User: What chemical problem does this site pose? The target is a caspase family p10 domain-containing protein from flatworms (Platyhelminthes), and the design is an 86-residue minibinder.

Target sequence: MALDDGIFVCDGPLSNSKSADAATTTRRIPVEADLFIAYSVQPGYYAFRNSVNGSWFIRALSDVLLRYGNTLDLLSIMTRVNYEVAFEYESTAANPSFCGKKQMPSFVSTLTKHVIFPPKKHRNTSKLL

Starting design: QKKKKKKKKVFEFSYTLYVYRSAEEIARRVLELDQRAKGHEAVFMFFRSSEELRRRRLAFLGEEEEEEEEEDDDDFIKLYNKRSSQ

Co-folded model of the target and the binder:
């Protein structure tokens, strides 16, 4: 049994430091808010690697980020990673006890905002600098 | 109604957090870390701040630190290899 003491955060990204009401620039939210954790496997299960392509989870994560990272938020990206690993991977191994196996990632989110990746830098030269 | 609503940055910023690194950068970083890591499982995390990231990693991973992290704690989003000792 634990109790959450809360923490103070600023409300609003940035144009806001003086958001509408000066009084509402800081608010209390749970310390457990705004957390995201994705696990490559469920507890007690093996995380598979391909000898050429590397870890299944990391490869899927990289592929989905490259493909959809400019348009999807973090949760949507990670849901697609779950799909890729669940549907597109299955082990093949000389040792029969490791052949024909599957892997299922998962994630936990207490995000209160959509987490978005910025545009690619190659078009770069952000002129802000 | 179908007009291209001029998406106000301000409005979207109220409900949106942007990660500082691009998805392309993160994708390359996780592949590089995977090439060097020898861990069995991985966790991919996002926290509102680096301080929170560190605190929650310790609480979440359990007893002691078995860190294989090679990254800084400046990012809001990181990959960790969880080296199981059992």
């Amino acid at each position: 049994m634990a109790l959450d003491d809360g923490i103070f955060v600023c409300d609003g990204p940035l144009s806001n430091s003086k958001s509408a009401d000066a009084a509402t620039t800081t608010r209390r939210i749970p310390v457990e808010a705004d957390l995201f954790i994705a696990y490559s496997v469920q507890p007690g299960y093996y995380a598979f690697r391909n000898s050429v392509n590397g870890s299944w989870f990391i490869r899927a994560l990289s592929d989905v980020l490259l493909r959809y990272g400019n348009t999807l938020d973090l949760l949507s990206i990670m849901t697609r990673v779950n799909y890729e690993v669940a549907f597109e991977y299955e082990s093949t191994a000389a040792n029969p006890s490791f052949c024909g196996k599957k892997q299922m990632p998962s994630f936990v989110s207490t995000l209160t905002k959509h987490v978005i990746f910025p545009p690619k830098k190659h078009r770069n030269t952000s002129k802000l600098l | 109604q179908k007009k291209k609503k001029k998406k106000k940055k301000v409005f979207e910023f109220s409900y949106t957090l942007y990660v500082y690194r691009s998805a392309e950068e993160i994708a390359r970083r996780v592949l590089e870390l995977d090439q060097r890591a020898k861990g069995h499982e991985a966790v991919f995390m996002f926290f509102r701040s680096s301080e929170e990231l560190r605190r929650r990693r310790l609480a979440f991973l359990g007893e002691e630190e078995e860190e294989e992290e090679e990254e800084d704690d400046d990012d809001f989003i990181k990959l960790y290899n969880k080296r199981s000792s059992q």

Model: The site combines strand edges that offer backbone hydrogen bonds, a largely hydrophobic helical face and scattered charges. A binder has to complement all three at once. Every structure and binding effect here is a model prediction, not an experimental finding.

User: Each trial edits the parent, the best design so far. The first makes V19L, H40E and E41V. Binder V19 pairs backbones with target I116 and touches F117, H40 grazes target A47, and E41 rests on target V41. In what direction, if any, would predicted binding move?

Model: Downward. L19 keeps its contacts and adds target V115, but the binder shifts. Its new V41 takes over the bonds A42 made to target S40, and its F44 loses target A38, suggesting that the strand slips out of register.

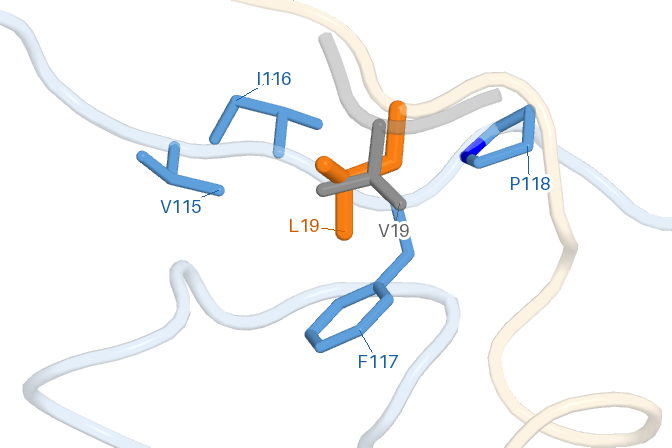
V19L beside target V115 to P118, with the old side chain gray, the new one orange and target residues blue. Only one of the repeated predictions is pictured each time, with dashes for its possible hydrogen bonds; a bond that most other predictions lack is treated as absent in the text.

User: Next come Y18W, A27L and F46L. Y18 touches target I116, A27 meets target S62, L65 and L66, and F46 sits among target F36, L74, L111 and V115. Does predicted binding go down?

Model: Yes, sharply, and no reliable complex emerges. Leucine may crowd the target helix at position 27 or underfill the hydrophobic pocket at 46, but the edits cannot be separated.

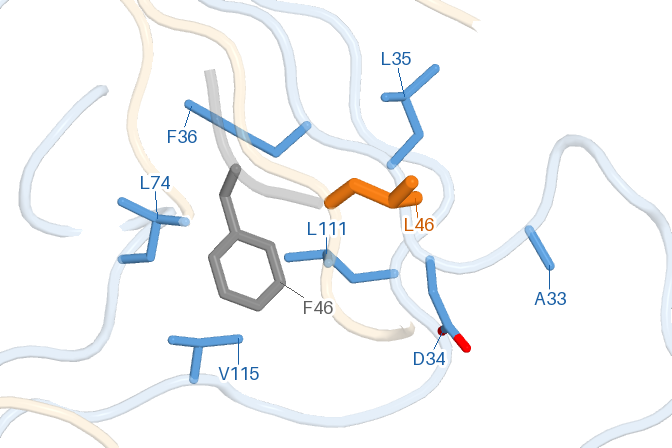
F46L with target F36, L74, L111 and V115.

User: Do D34N, E41D and F47T compromise recognition? Binder D34 forms a salt bridge with target R49, bonds to S55 and touches I58. E41 contacts target V41, and F47 target L35.

Model: No, predicted recognition is about the same, and the parent stays. N34 loses the salt bridge but bonds to the backbone of target N53 and S55, which may compensate. D41 and T47 only brush the target.

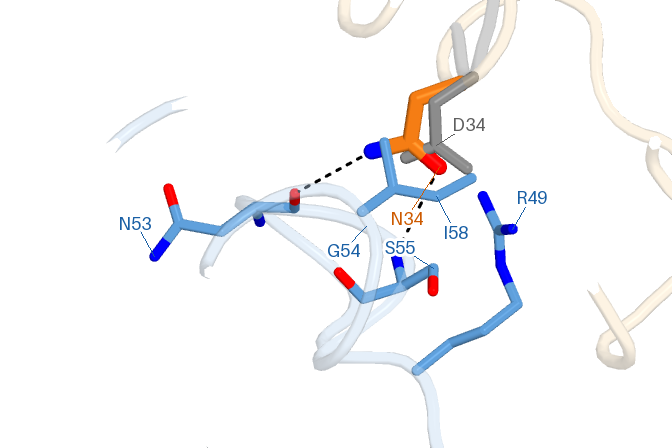
D34N with target R49, N53, S55 and I58.

User: V10 has no lasting target contact, I26 lies against target L65 and F117, and L31 against target S62. Describe the change in predicted affinity from V10H, I26D and L31H.

Model: Predicted affinity falls steeply, leaving the binder's placement uncertain. I26D is a plausible cause, since burying a carboxylate against hydrophobic side chains is costly.

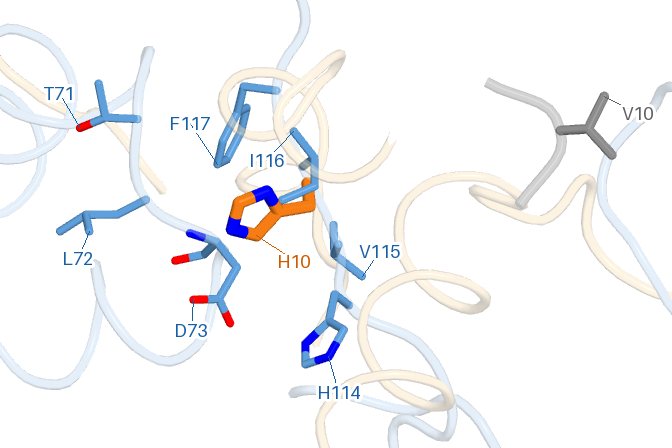
V10H overlaid on the parent's pose, near target H114 to F117.

User: F13 touches target L14, A37 skims target R49, and E41 meets target V41. Which way would F13I, A37R and E41N move binding?

Model: Downward, by prediction. I13 leaves target L14, R37 finds no stable partner, and binder F44 loses target F57. N41 gains a backbone bond to target S40, which apparently cannot offset the lost hydrophobic packing.

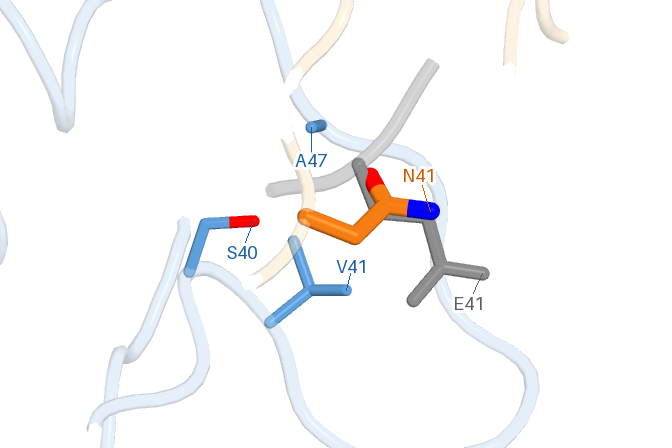
E41N with target S40, V41 and A47.

User: S14 bonds through its backbone to target K113. L17 touches that lysine and pairs with target H114 and I116, while S22 grazes target F117 and P118. After S14W, L17H and S22I, is binding expected to drop?

Model: Yes, greatly, with no dependable arrangement of the chains. A bulky tryptophan or a more polar histidine could disturb the pairing along this target strand.

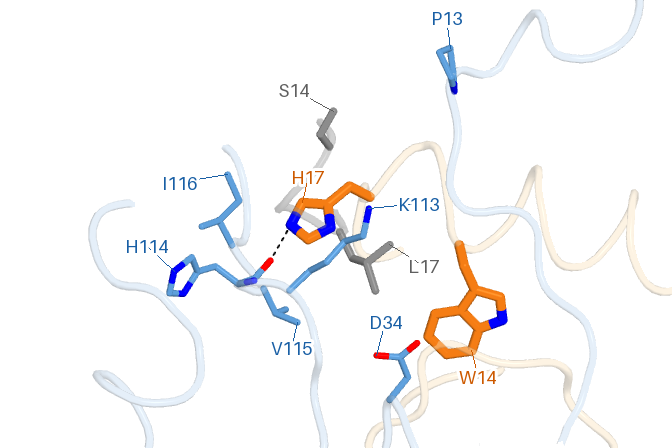
L17H and S14W with target P13, D34 and K113 to I116.

User: A27 and L31 both meet the target helix at S62, and R48 forms a salt bridge with target D34. Do A27L, L31S and R48Q compromise recognition?

Model: Yes, predicted recognition is severely compromised, and the binder finds no convincing position. Glutamine cannot keep the charge pair, and both helix edits alter the fit, so any could contribute.

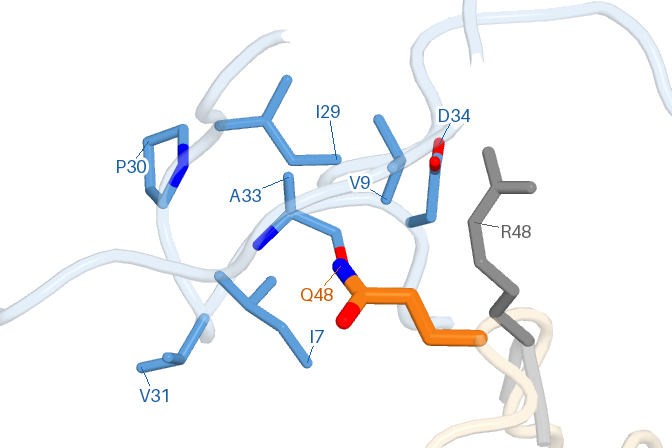
R48Q with target V9, V31 and D34.

User: E24 touches target L66, L31 touches target S62, and R56 pairs with target E32 while resting on L35. How does predicted affinity change with E24N, L31D and R56A?

Model: It falls a long way, and the docking becomes unreliable. Alanine removes a salt bridge, while aspartate puts charge where leucine packed, either of which may be costly.

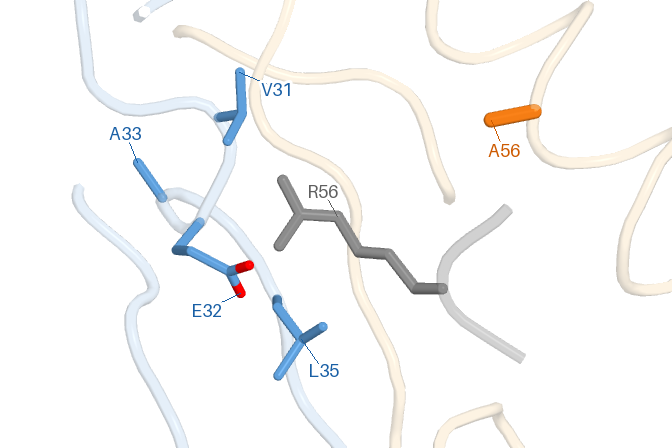
R56A overlaid on the parent's pose, near target E32 and L35.

User: F13 contacts target L14, V19 target I116 and F117, and A27 target S62, L65 and L66. Where would F13A, V19I and A27L take predicted binding?

Model: Far downward, without a trustworthy complex. Every variant carrying A27L has fared this way, suggesting too little room between the helices, although that edit never appears alone.

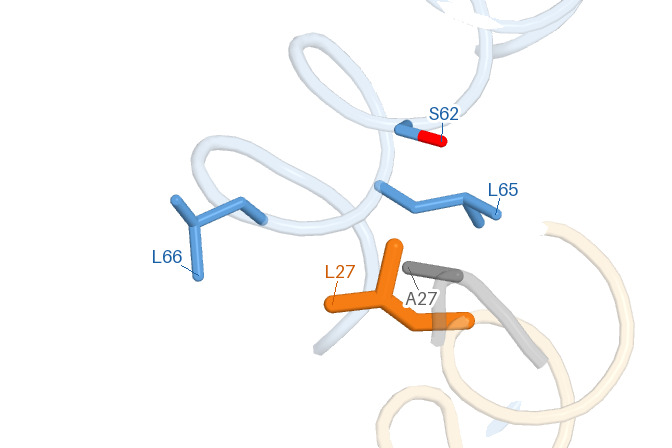
A27L with target S62, L65 and L66.

User: Y15 pairs backbones with target H114, T16 touches target I116, and F47 touches target L35. Does predicted binding go down after Y15D, T16S and F47T?

Model: No, it goes up, and this becomes the parent. D15 keeps the backbone bond, while S16 and T47 make only glancing contact. Binder G39 gains a backbone bond to target R49, though binder D34 loses one bond to target S55. These contacts do not clearly explain the gain.

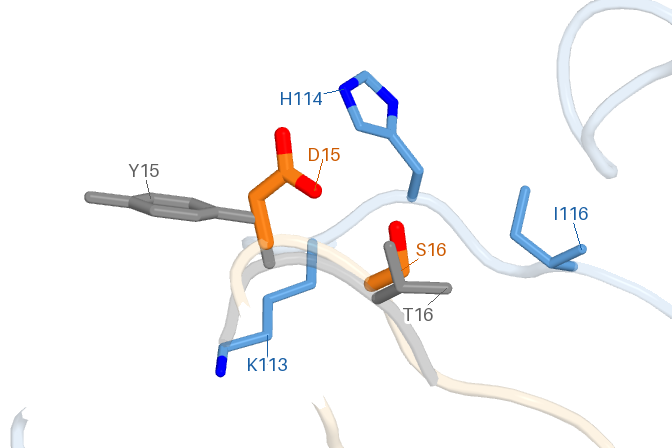
T16S and Y15D with target K113, H114 and I116.

User: L31 now touches target R59 and S62, and D34 holds target R49, S55 and I58. F44 pairs with target A38 and nestles against F57, L61 and M78. Do L31H, D34M and F44Y compromise recognition?

Model: Yes, heavily in the prediction, which cannot place the binder securely. Methionine gives up the polar side-chain bonds, and tyrosine may bury an unsatisfied hydroxyl.

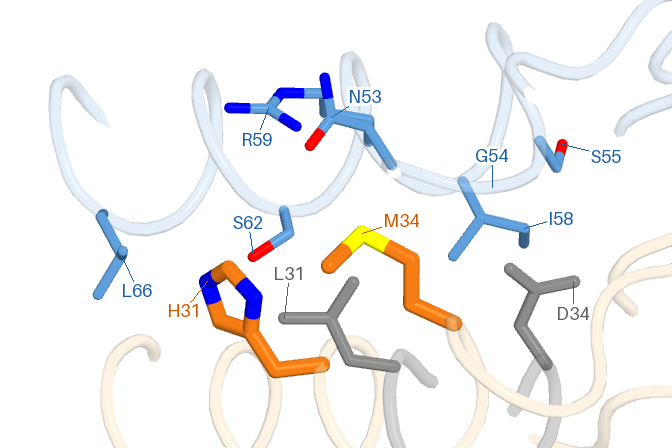
D34M and L31H with target S55, I58, R59 and S62.

User: Y18 rests on target I116, E41 on target V41, and E51 has no regular partner. Describe the change in predicted affinity from Y18V, E41L and E51D.

Model: Predicted affinity holds roughly steady, so the parent stays. V18 keeps target I116 and adds P118, L41 makes only faint contact, and D51 remains free. Position 18 seems not to need a ring.

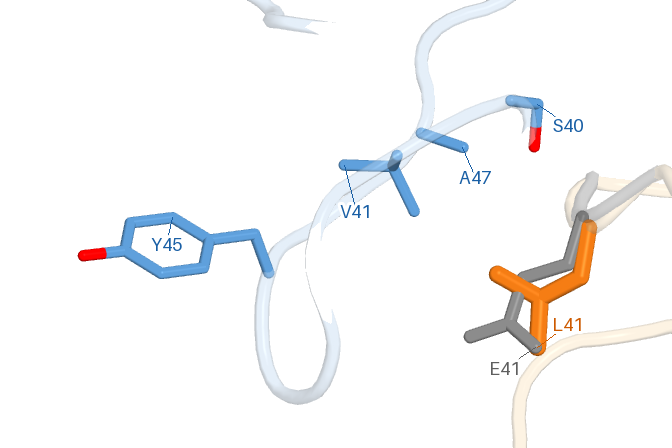
E41L with target S40, V41, Y45 and A47.

User: A27 faces target S62, L65 and L66, D34 pairs with target R49, and R56 meets target E32, L35 and I37. In what direction would A27G, D34R and R56F move predicted binding?

Model: Steeply downward, with no credible binding geometry. Both salt bridges are given up, R34 may repel target R49, and glycine could loosen the binder's helix.

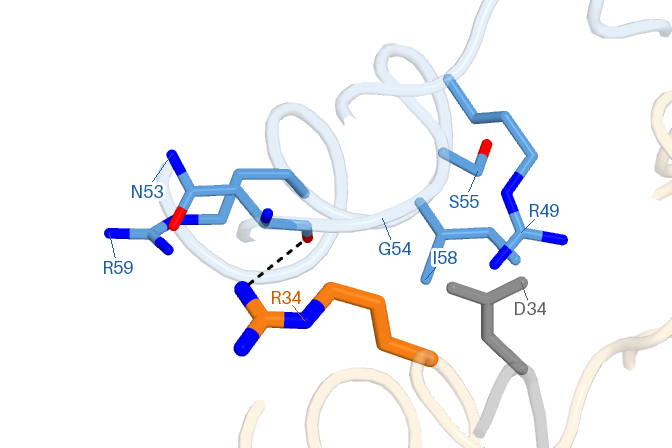
D34R with target R49, S55, I58 and R59.

User: D15 pairs backbones with target H114, S22 brushes target P118, and F76 makes no consistent contact. After D15Y, S22R and F76N, does predicted binding go down?

Model: No, it goes up, and these edits carry forward. Y15 keeps the backbone bond, N76 stays free, and R22 lies against target K121 despite their like charges. Binder S16, L17 and V30 gain packing, while binder E12 loses a salt bridge to target K113. The added packing may help, but no single edit earns the credit.

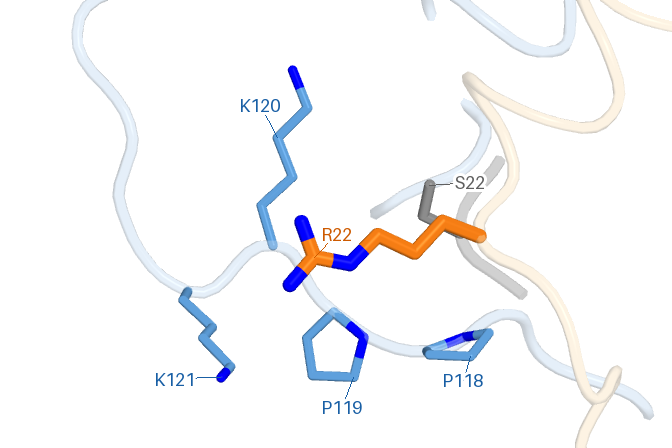
S22R with target P118 to K121.

User: M45 covers target L35 and I37, while K3 and L53 have no lasting target contacts. Do K3A, M45V and L53K compromise recognition?

Model: Yes, predicted recognition is compromised. K53 bonds to the backbone of target V31 and A33, but V45 reaches only target I37, and binder S16 and Y18 lose target I116. The thinner hydrophobic packing may outweigh the new bonds.

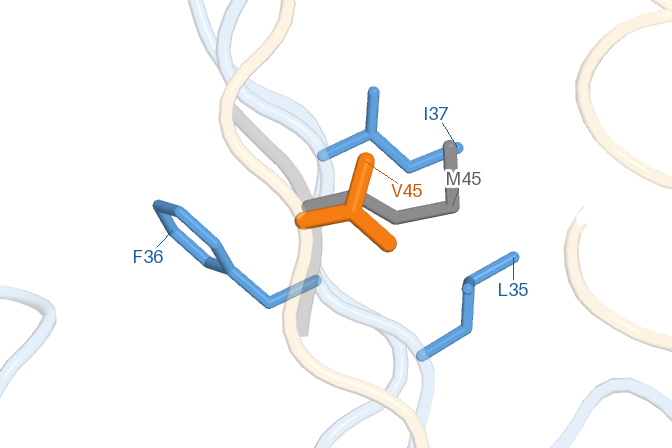
M45V with target L35, F36 and I37.

User: V19 holds target I116 and F117, R22 touches target K121, and V43 touches target Y39. What happens to predicted affinity with V19P, R22S and V43L?

Model: It falls. S22 meets target K120 and L43 adds target I37, but P19 loses its contacts, the binder moves, and its Y15 unpairs from target H114. Proline has no backbone NH to donate, which probably disrupts the strand pairing.

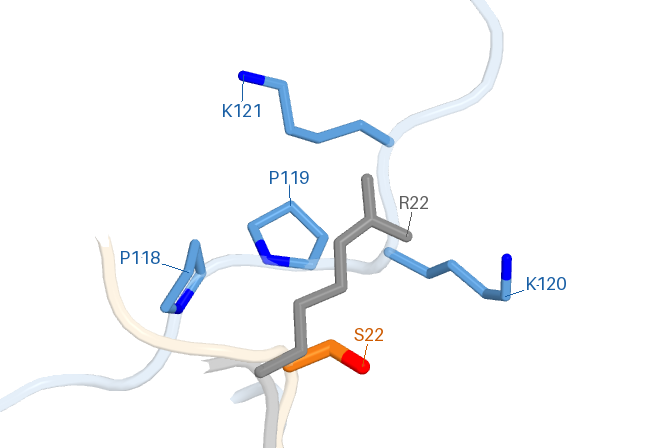
R22S with target P118 to K121.

User: R22 lies against target K121, E24 now touches target K120, and H40 skims target S40 and A47. Which way would R22F, E24Y and H40W move predicted binding?

Model: Far downward. Yet all three rings find partners on the target: F22 meets P118, P119 and K120, Y24 meets K120 and R123, and W40 meets A47 and R49. The contacts leave the drop unexplained.

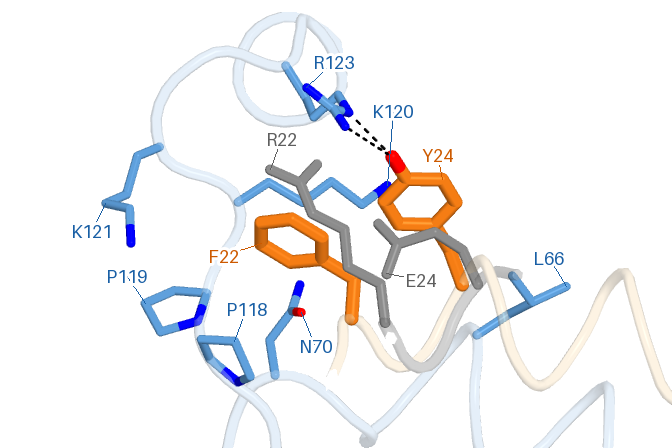
R22F and E24Y with target P118 to K121 and R123.

User: Which design is best overall, and what does this target want?

Model: The best carries T16S, S22R, F47T and F76N, with position 15 back to tyrosine. It is predicted to bind far better than the start, with a confidently modelled interface.

Final design: QKKKKKKKKVFEFSYSLYVYRRAEEIARRVLELDQRAKGHEAVFMFTRSSEELRRRRLAFLGEEEEEEEEEDDDDNIKLYNKRSSQ

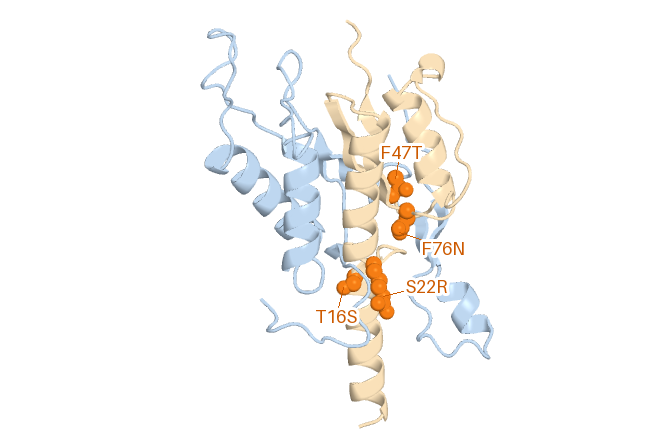
The final complex, with the target pale blue, the binder pale orange and side chains changed from the start as orange spheres.

The predictions favor backbone pairing along two target strands: binder 15, 17 and 19 with H114 and I116, and binder 42, 44 and 46 with S40, A38 and F36. They favor hydrophobic side chains at binder 17, 19 and 45, and phenylalanines at 44 and 46 to fill the target's nonpolar hollows. Against the target helix, they favor a small alanine at 27, flanked by aliphatic I26, V30 and L31.

Around that core, they favor arginines at binder 48 and 56, facing target D34 and E32, and aspartate or asparagine at 34, near target S55. Binder positions 15, 18 and 47 appear more tolerant.

Because edits always come in groups, the cautions are inferences: avoid proline in the pairing segment, leucine or glycine at 27, polar residues at 26 and 31, arginine or methionine at 34, and aromatics added together at 22, 24 and 40.